The binder covers a mostly helical surface of an AfsR/SARP family transcriptional regulator from Streptomyces, where hydrophobic side chains lie among several arginines. All structures and binding changes described here are computed predictions, not experimental observations.

Target, possibly a single domain of the protein: PSAKEVLVTAPGGYVLCSGGGRCDVREFERLAGLGYRAMDGGDFAGAARQLGQALGLFSGVVLADVRAGVQVEMEVRRLEEGRLCALDQRIEADLRLGRHRELLAELTVLVARYRNHESLHAQFMLALHRSGRRGEA

Starting design: SGEELEKKILKKAKKLMKKVLKFAEKQSDEDKEVDEDELMELLIEKLAISIELSKNDSSLSEDFKKMMDKMGMEIAEILAPFLN

Structure prediction before any mutation:
């Protein structure tokens, strides 16, 4: 796909279009920023909500293997890093809220998808520990 | 050697897949509550293999790592209905 088809100019910023999904990048960054500030302030319920809303903006978006020129590929990589950071922090907020059992289905998939993401593996281990009588994770 | 390490990891992964398939079959025949202890043990084994893959990333071939990623996703898909 061409660079214009992946990064589409819109009022106030741009929209990422990949894999049949669309993400308003400026709105993602605004919501994620609010979520990070909520985390810093100990408002874990607010953080989980705001980070969840931010992550919802990526619904249906595929970032892997985007090939549309170096500048677009660099921007997609930056956005993927931001998406993973928001995901990491949303899971952390959920753990702080005691939602470890309901995180297991998601974490099972995430550690398989992101084999080298140390934080997600640690979070899965913690969720397993808190969910089980064993404490073996 | 990297080939010996791949064989050991693969053996563990194949054993886990067999346990996962047996677990899923048992739950299909028993239509009430999920065996939480067995489910958690399977997830712990899955995590252990994932950690081993991560720790040895540079010693493993890309083809092997792709195979293990696919197997990990298959296990996750099989277990998902029993989580929550």
């Amino acid at each position: 796909p061409s660079a214009k088809e992946v990064l589409v100019t819109a009022p106030g910023g741009y929209v990422l279009c990949s894999g049949g999904g669309r993400c308003d990048v400026r709105e993602f960054e605004r919501l994620a920023g609010l979520g990070y500030r909520a985390m810093d302030g100990g408002d874990f319920a607010g953080a989980a909500r705001q980070l969840g809303q931010a992550l919802g903006l990526f619904s249906g978006v595929v970032l892997a293997d985007v090939r549309a020129g170096v500048q677009v590929e660099m921007e997609v990589r930056r956005l993927e890093e931001g998406r993973l950071c928001a995901l990491d922090q949303r899971i952390e907020a959920d753990l702080r809220l005691g939602r470890h059992r309901e995180l297991l289905a998601e974490l099972t998939v995430l550690v398989a998808r992101y084999r080298n993401h140390e934080s997600l593996h640690a979070q899965f281990m913690l969720a397993l520990h808190r969910s089980g009588r064993r404490g073996e994770a | 050697s990297g080939e010996e390490l791949e064989k050991k990891i693969l053996k563990k992964a194949k054993k886990l897949m067999k346990k996962v398939l047996k677990f899923a079959e048992k739950q299909s025949d028993e239509d009430k509550e999920v065996d939480e202890d067995e489910l958690m043990e399977l997830l712990i084994e899955k995590l252990a293999i994932s950690i081993e893959l991560s720790k040895n990333d540079s010693s493993l071939s890309e083809d092997f790592k792709k195979m293990m990623d696919k197997m990990g996703m298959e296990i996750a898909e099989i277990l998902a209905p029993f989580l929550n």

This 84-residue minibinder, the first lead, meets the target with its helices 2 and 3. Every residue numbered above 100 belongs to the target, and the rest belong to the binder.

In helix 2, E41 forms a salt bridge with target R134, while S54 grazes R115 and N116. What do E41W and S54D do together?

Result: Predicted affinity falls sharply, and no reliable binding pose emerges. Tryptophan cannot keep the salt bridge, but either mutation could be responsible.

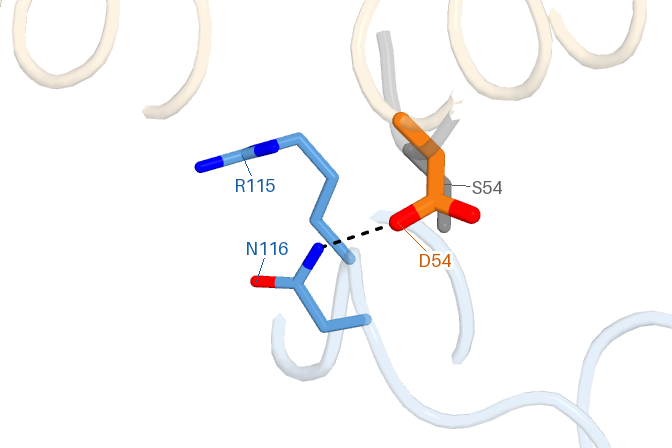
S54D beside target R115 and N116, with the old side chain gray, the new one orange and target residues blue. Here and below, any dashes link polar atoms that lie close in one sampled model; the text goes by what most predictions agree on, which may be fewer bonds.

S50, in helix 2, hydrogen-bonds to target H121. How does S50W fare?

Result: It is predicted to diminish binding. The hydrogen bond goes, and the tryptophan only brushes V111, A112, R115 and H121, suggesting that its broad ring fits poorly here.

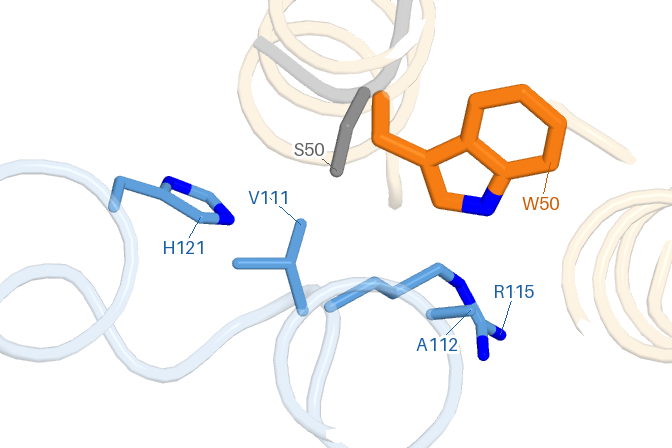
S50W with target V111, A112, R115 and H121.

E41 pairs with target R134, and in helix 3, K65 lies against R115 and L83 rests on L104 and A105. What follows from E41D, K65D and L83F?

Result: Predicted affinity falls steeply, with no dependable pose. An aspartate near R115 looks sensible by charge, but its effect cannot be separated from the other two mutations.

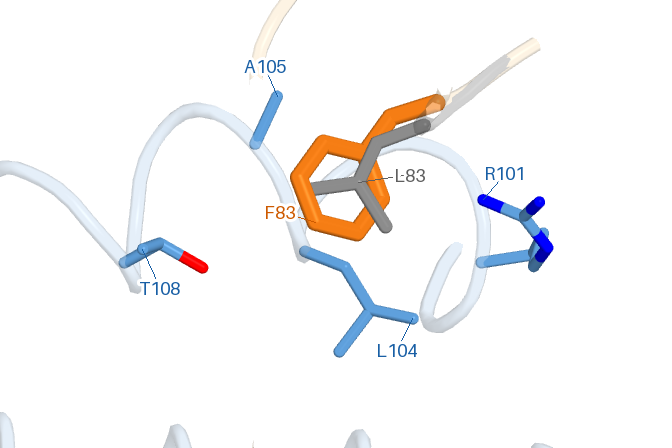
L83F with target R101, L104, A105 and T108.

L47, in helix 2, sits against target F124, M125 and L128. What does L47H do?

Result: The mutation is predicted to diminish binding greatly. Histidine touches H121, F124 and M125 but not L128, and binder K46 loses its hold on T108. A polar ring probably suits this oily patch poorly.

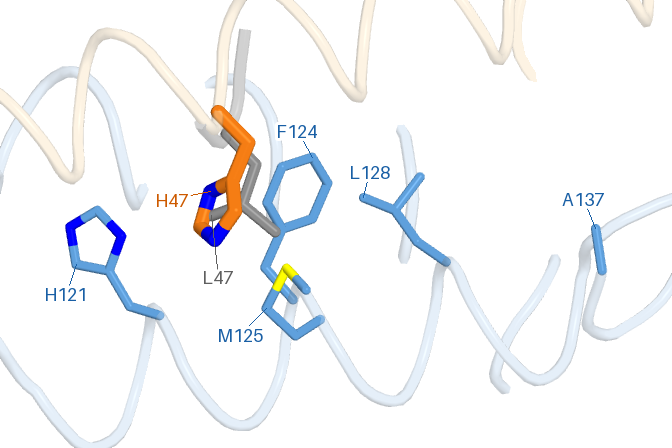
L47H with target H121, F124, M125, L128 and A137.

S54 has only glancing contact with target R115 and N116, while D69 in helix 3 forms a salt bridge with R115. What about S54Q with D69W?

Result: Predicted affinity falls. Q54 hydrogen-bonds to H121 and the R115 backbone, and W69 to the backbone of A112 and R113. These bonds may not repay the lost salt bridge and the contacts that slip elsewhere.

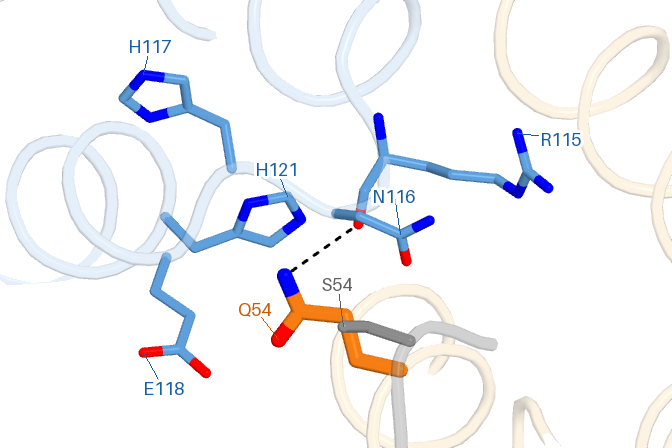
S54Q with target R115, N116, H117, E118 and H121.

Back at L47, on target F124, M125 and L128, what does L47F do?

Result: Predicted affinity falls a long way. Like histidine, phenylalanine contacts H121 rather than L128 and disturbs binder M40 and K46. Since a nonpolar ring also loses, shape probably matters as well as polarity.

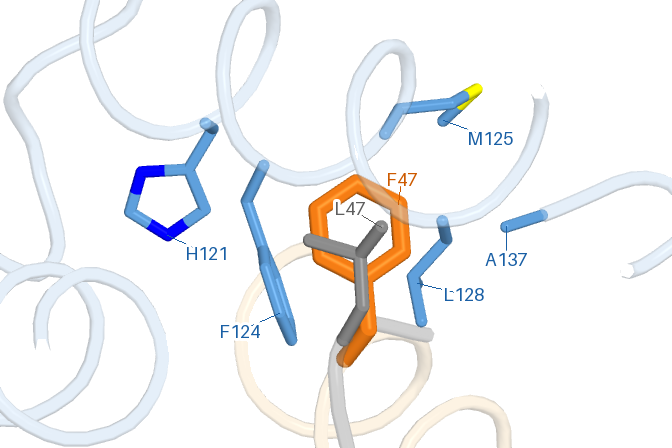
L47F with target H121, F124, M125, L128 and A137.

K65 leans on target R115, bringing like charges together. How does K65W change things?

Result: It is predicted to diminish binding severely. W65 still touches R115, and S54 and D57 gain hydrogen bonds, but S50 loses H121 and M73 loses A112. The bulky ring may unsettle its neighbors at a cost beyond any relief from repulsion.

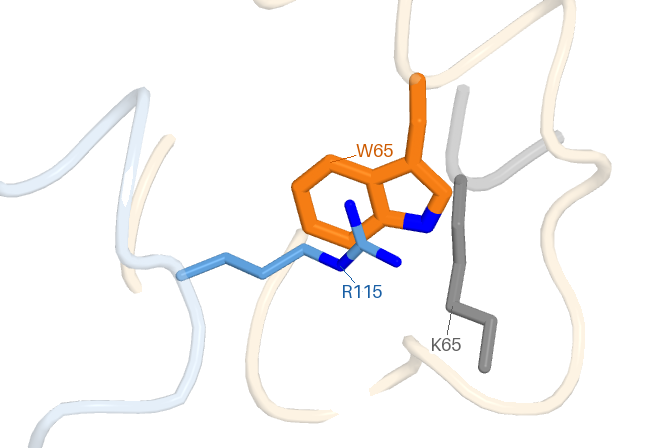
K65W with target R115.

In helix 2, I44 skims target L128 and E136, while K46 lies against T108 and hydrogen-bonds to its backbone. What comes of I44F and K46E?

Result: The pair is predicted to boost binding, and this mutant becomes the current lead. F44 only grazes L128 and E46 has no lasting target contact, so the contacts do not explain the gain. Swapping a positive charge for a negative one may suit this arginine-rich surface, though neither mutation is tested alone.

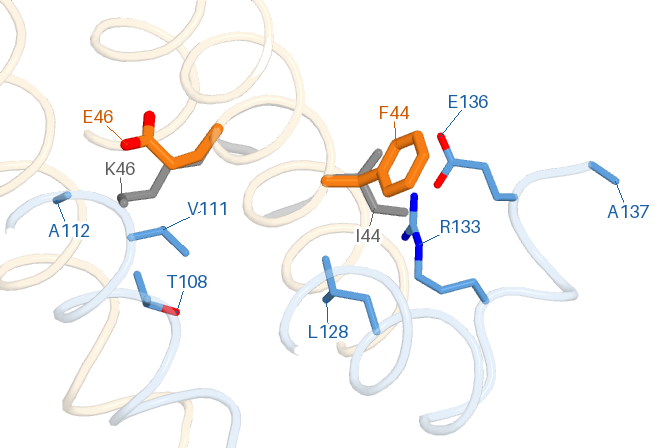
K46E and I44F with target T108, V111, A112, L128, R133, E136 and A137.

In the current lead, M40 of helix 2 contacts target R101, L104 and S131, and A76 of helix 3 fits against T108 and V109. What do M40D and A76T do?

Result: Predicted affinity falls heavily, and the binder finds no convincing pose. A charge beside L104 could be costly, as could a larger side chain in the space that alanine fills.

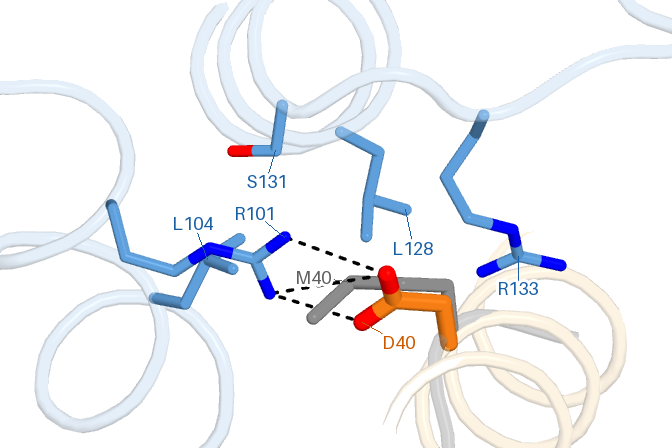
M40D with target R101, L104, L128, S131 and R133.

L53, in helix 2, rests on target R115. L83 covers L104 and A105, and its backbone hydrogen-bonds to R101. How do L53V and L83I fare?

Result: Together they are predicted to diminish binding greatly. Both positions keep their partners, so the contacts offer no explanation. Valine and isoleucine branch near the backbone and favor helices less than leucine does, which may contribute.

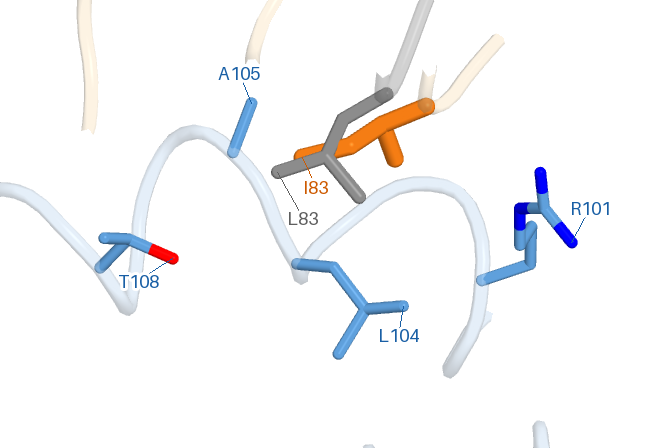
L83I with target R101, L104, A105 and T108.

With L53 on target R115 and L83 on L104 and A105, what happens with L53Y and L83F?

Result: Predicted affinity falls sharply, leaving no trustworthy pose. One or both rings may be too bulky for the places the leucines occupy.

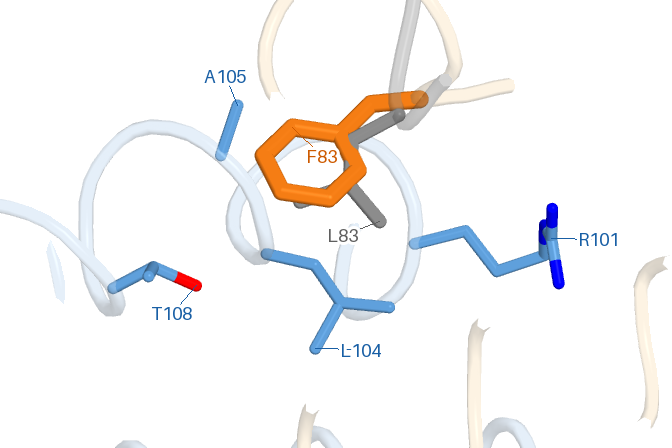
L83F with target R101, L104, A105 and T108.

E41 now has no persistent target contact, F44 brushes L128, and L53 lies on R115. What is the effect of E41W, F44K and L53P?

Result: This mutant is predicted to diminish binding drastically. The three positions touch much what they did before, but S50 loses its bond to H121. Proline disrupts helical hydrogen bonding and is a plausible culprit, though the other mutations may share the blame.

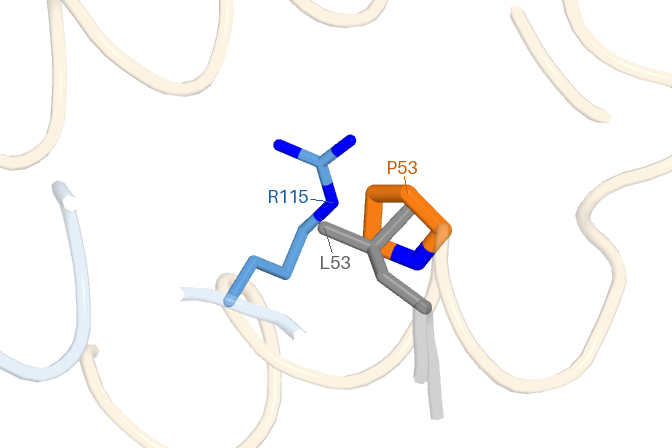
L53P with target R115.

S50 still hydrogen-bonds to target H121 in the current lead. What does S50L do?

Result: Predicted affinity rises, and the mutant takes over as the current lead. Leucine gives up the hydrogen bond and settles against V111 and A112, while binder I51 now contacts H121. A medium-sized aliphatic side chain seems to fill a space that serine leaves open and tryptophan fits badly.

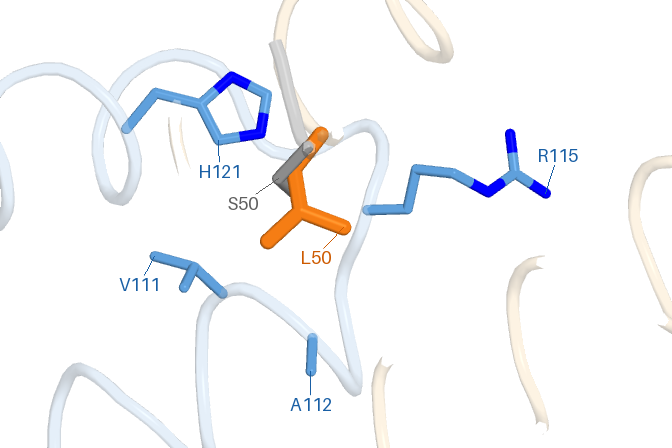
S50L with target V111, A112, R115 and H121.

L53 lies against target R115, D69 forms a salt bridge with it, and L83 sits on L104 and A105. What follows from L53K, D69N and L83P?

Result: Predicted affinity falls steeply, and no credible pose remains. Each mutation offers a possible cause: lysine adds positive charge near R115, asparagine removes a countercharge, and proline may distort the end of helix 3.

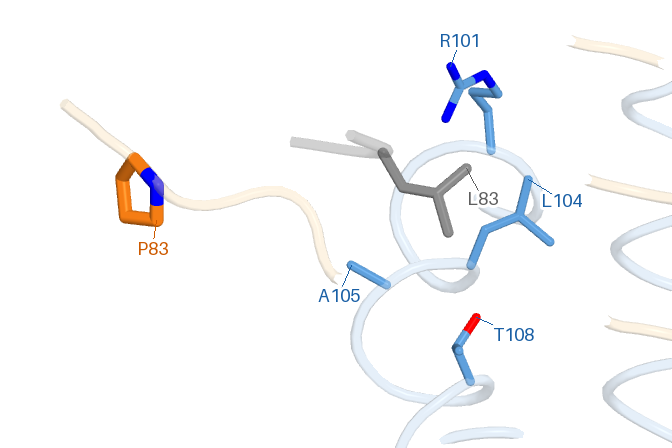
L83P, laid onto the earlier design's pose, with target R101, L104, A105 and T108.

L50 contacts target V111 and A112, and L83 contacts L104 and A105. How do L50I and L83Y fare?

Result: They are predicted to diminish binding greatly, and the model cannot place the binder with confidence. Tyrosine is the bigger chemical change, but this mutant alone cannot assign the loss.

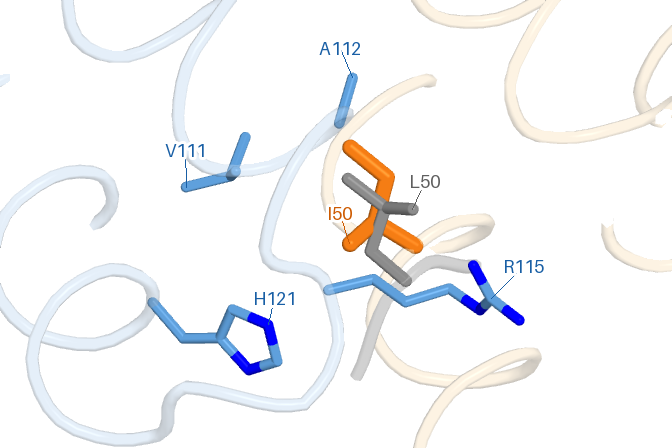
L50I with target V111, A112, R115 and H121.

Along helix 2, M40 touches target L104, E46 makes no stable contact, and L50 sits on V111 and A112. What do M40I, E46Y and L50I do?

Result: The combination is predicted to boost binding and becomes the current lead. I40 contacts L128, and I50 contacts V111 and R115. Y46 lies against T108, V111 and F124 and hydrogen-bonds to the T108 backbone. Its ability to cover nonpolar surface while donating a hydrogen bond may explain the gain, although it is not isolated. Isoleucine at 50 is tolerated here, which casts suspicion on L83Y in the previous mutant.

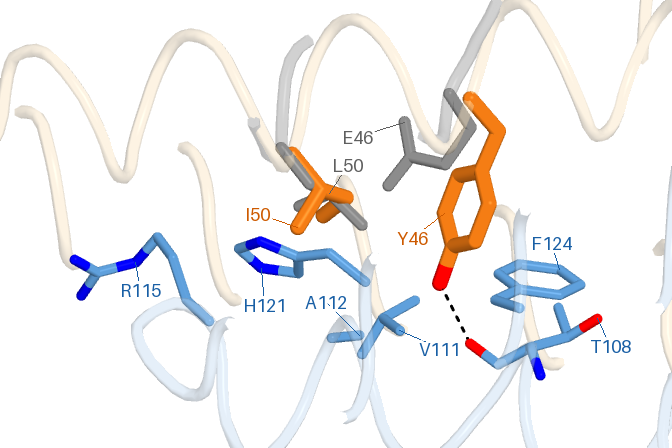
L50I and E46Y with target T108, V111, A112, R115, H121 and F124.

D57, in helix 2, forms a salt bridge with target R115 and a hydrogen bond with N116. What does D57H do?

Result: Predicted affinity is about the same, so the current lead stays. H57 only skims N116, while S54 comes to rest against R115. The salt bridge may be dispensable because D69 also pairs with that arginine.

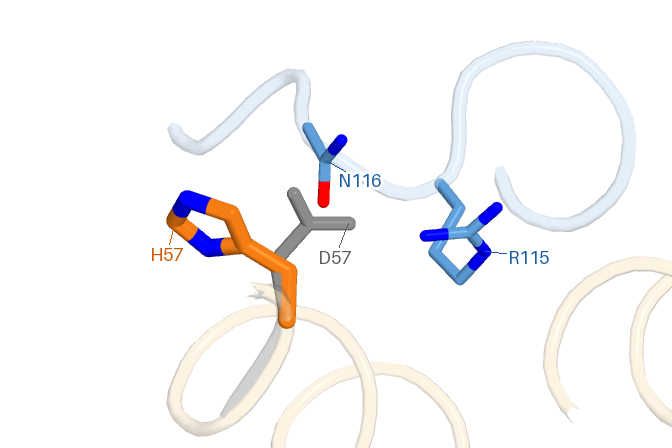
D57H with target R115 and N116.

The best design carries M40I, I44F, K46Y (by way of glutamate) and S50I (by way of leucine). Its predicted affinity is far higher than that of the start, and its interface is modelled with confidence.

Final design: SGEELEKKILKKAKKLMKKVLKFAEKQSDEDKEVDEDELIELLFEYLAIIIELSKNDSSLSEDFKKMMDKMGMEIAEILAPFLN

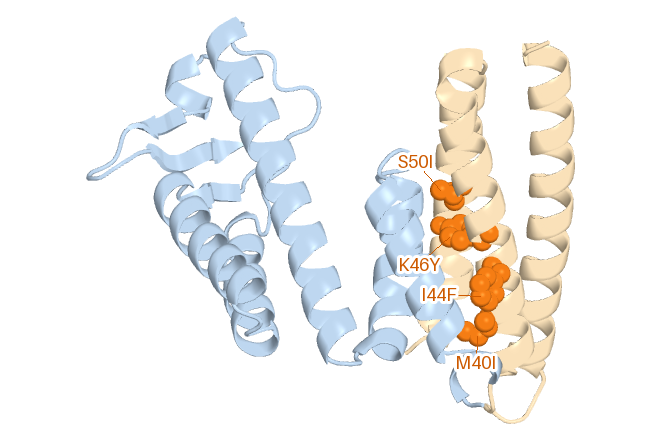
The final complex, with the target pale blue, the binder pale orange and side chains that differ from the start as orange spheres.

For this target, the predictions favor a hydrophobic face on helix 2. Binder I40, L43, F44 and L47 cover the patch around target F124, M125 and L128, and Y46 adds a ring and a hydrogen bond at T108. The clearest evidence, from single mutations, favors leucine at 47 and a medium aliphatic side chain at 50, next to V111. On helix 3, M73, A76, A80 and L83 follow the target helix from R113 back to L104.

Around this core, binder E36 pairs with target R101, D37 with R133, and D57 and D69 with R115, although histidine does about as well at 57. The predictions disfavor histidine or phenylalanine at 47 and tryptophan at 50 or 65. They also lean toward keeping L53, D69, A76 and L83, since every mutant altering them loses predicted affinity, but each of those mutants carries more than one mutation, so that advice is less certain.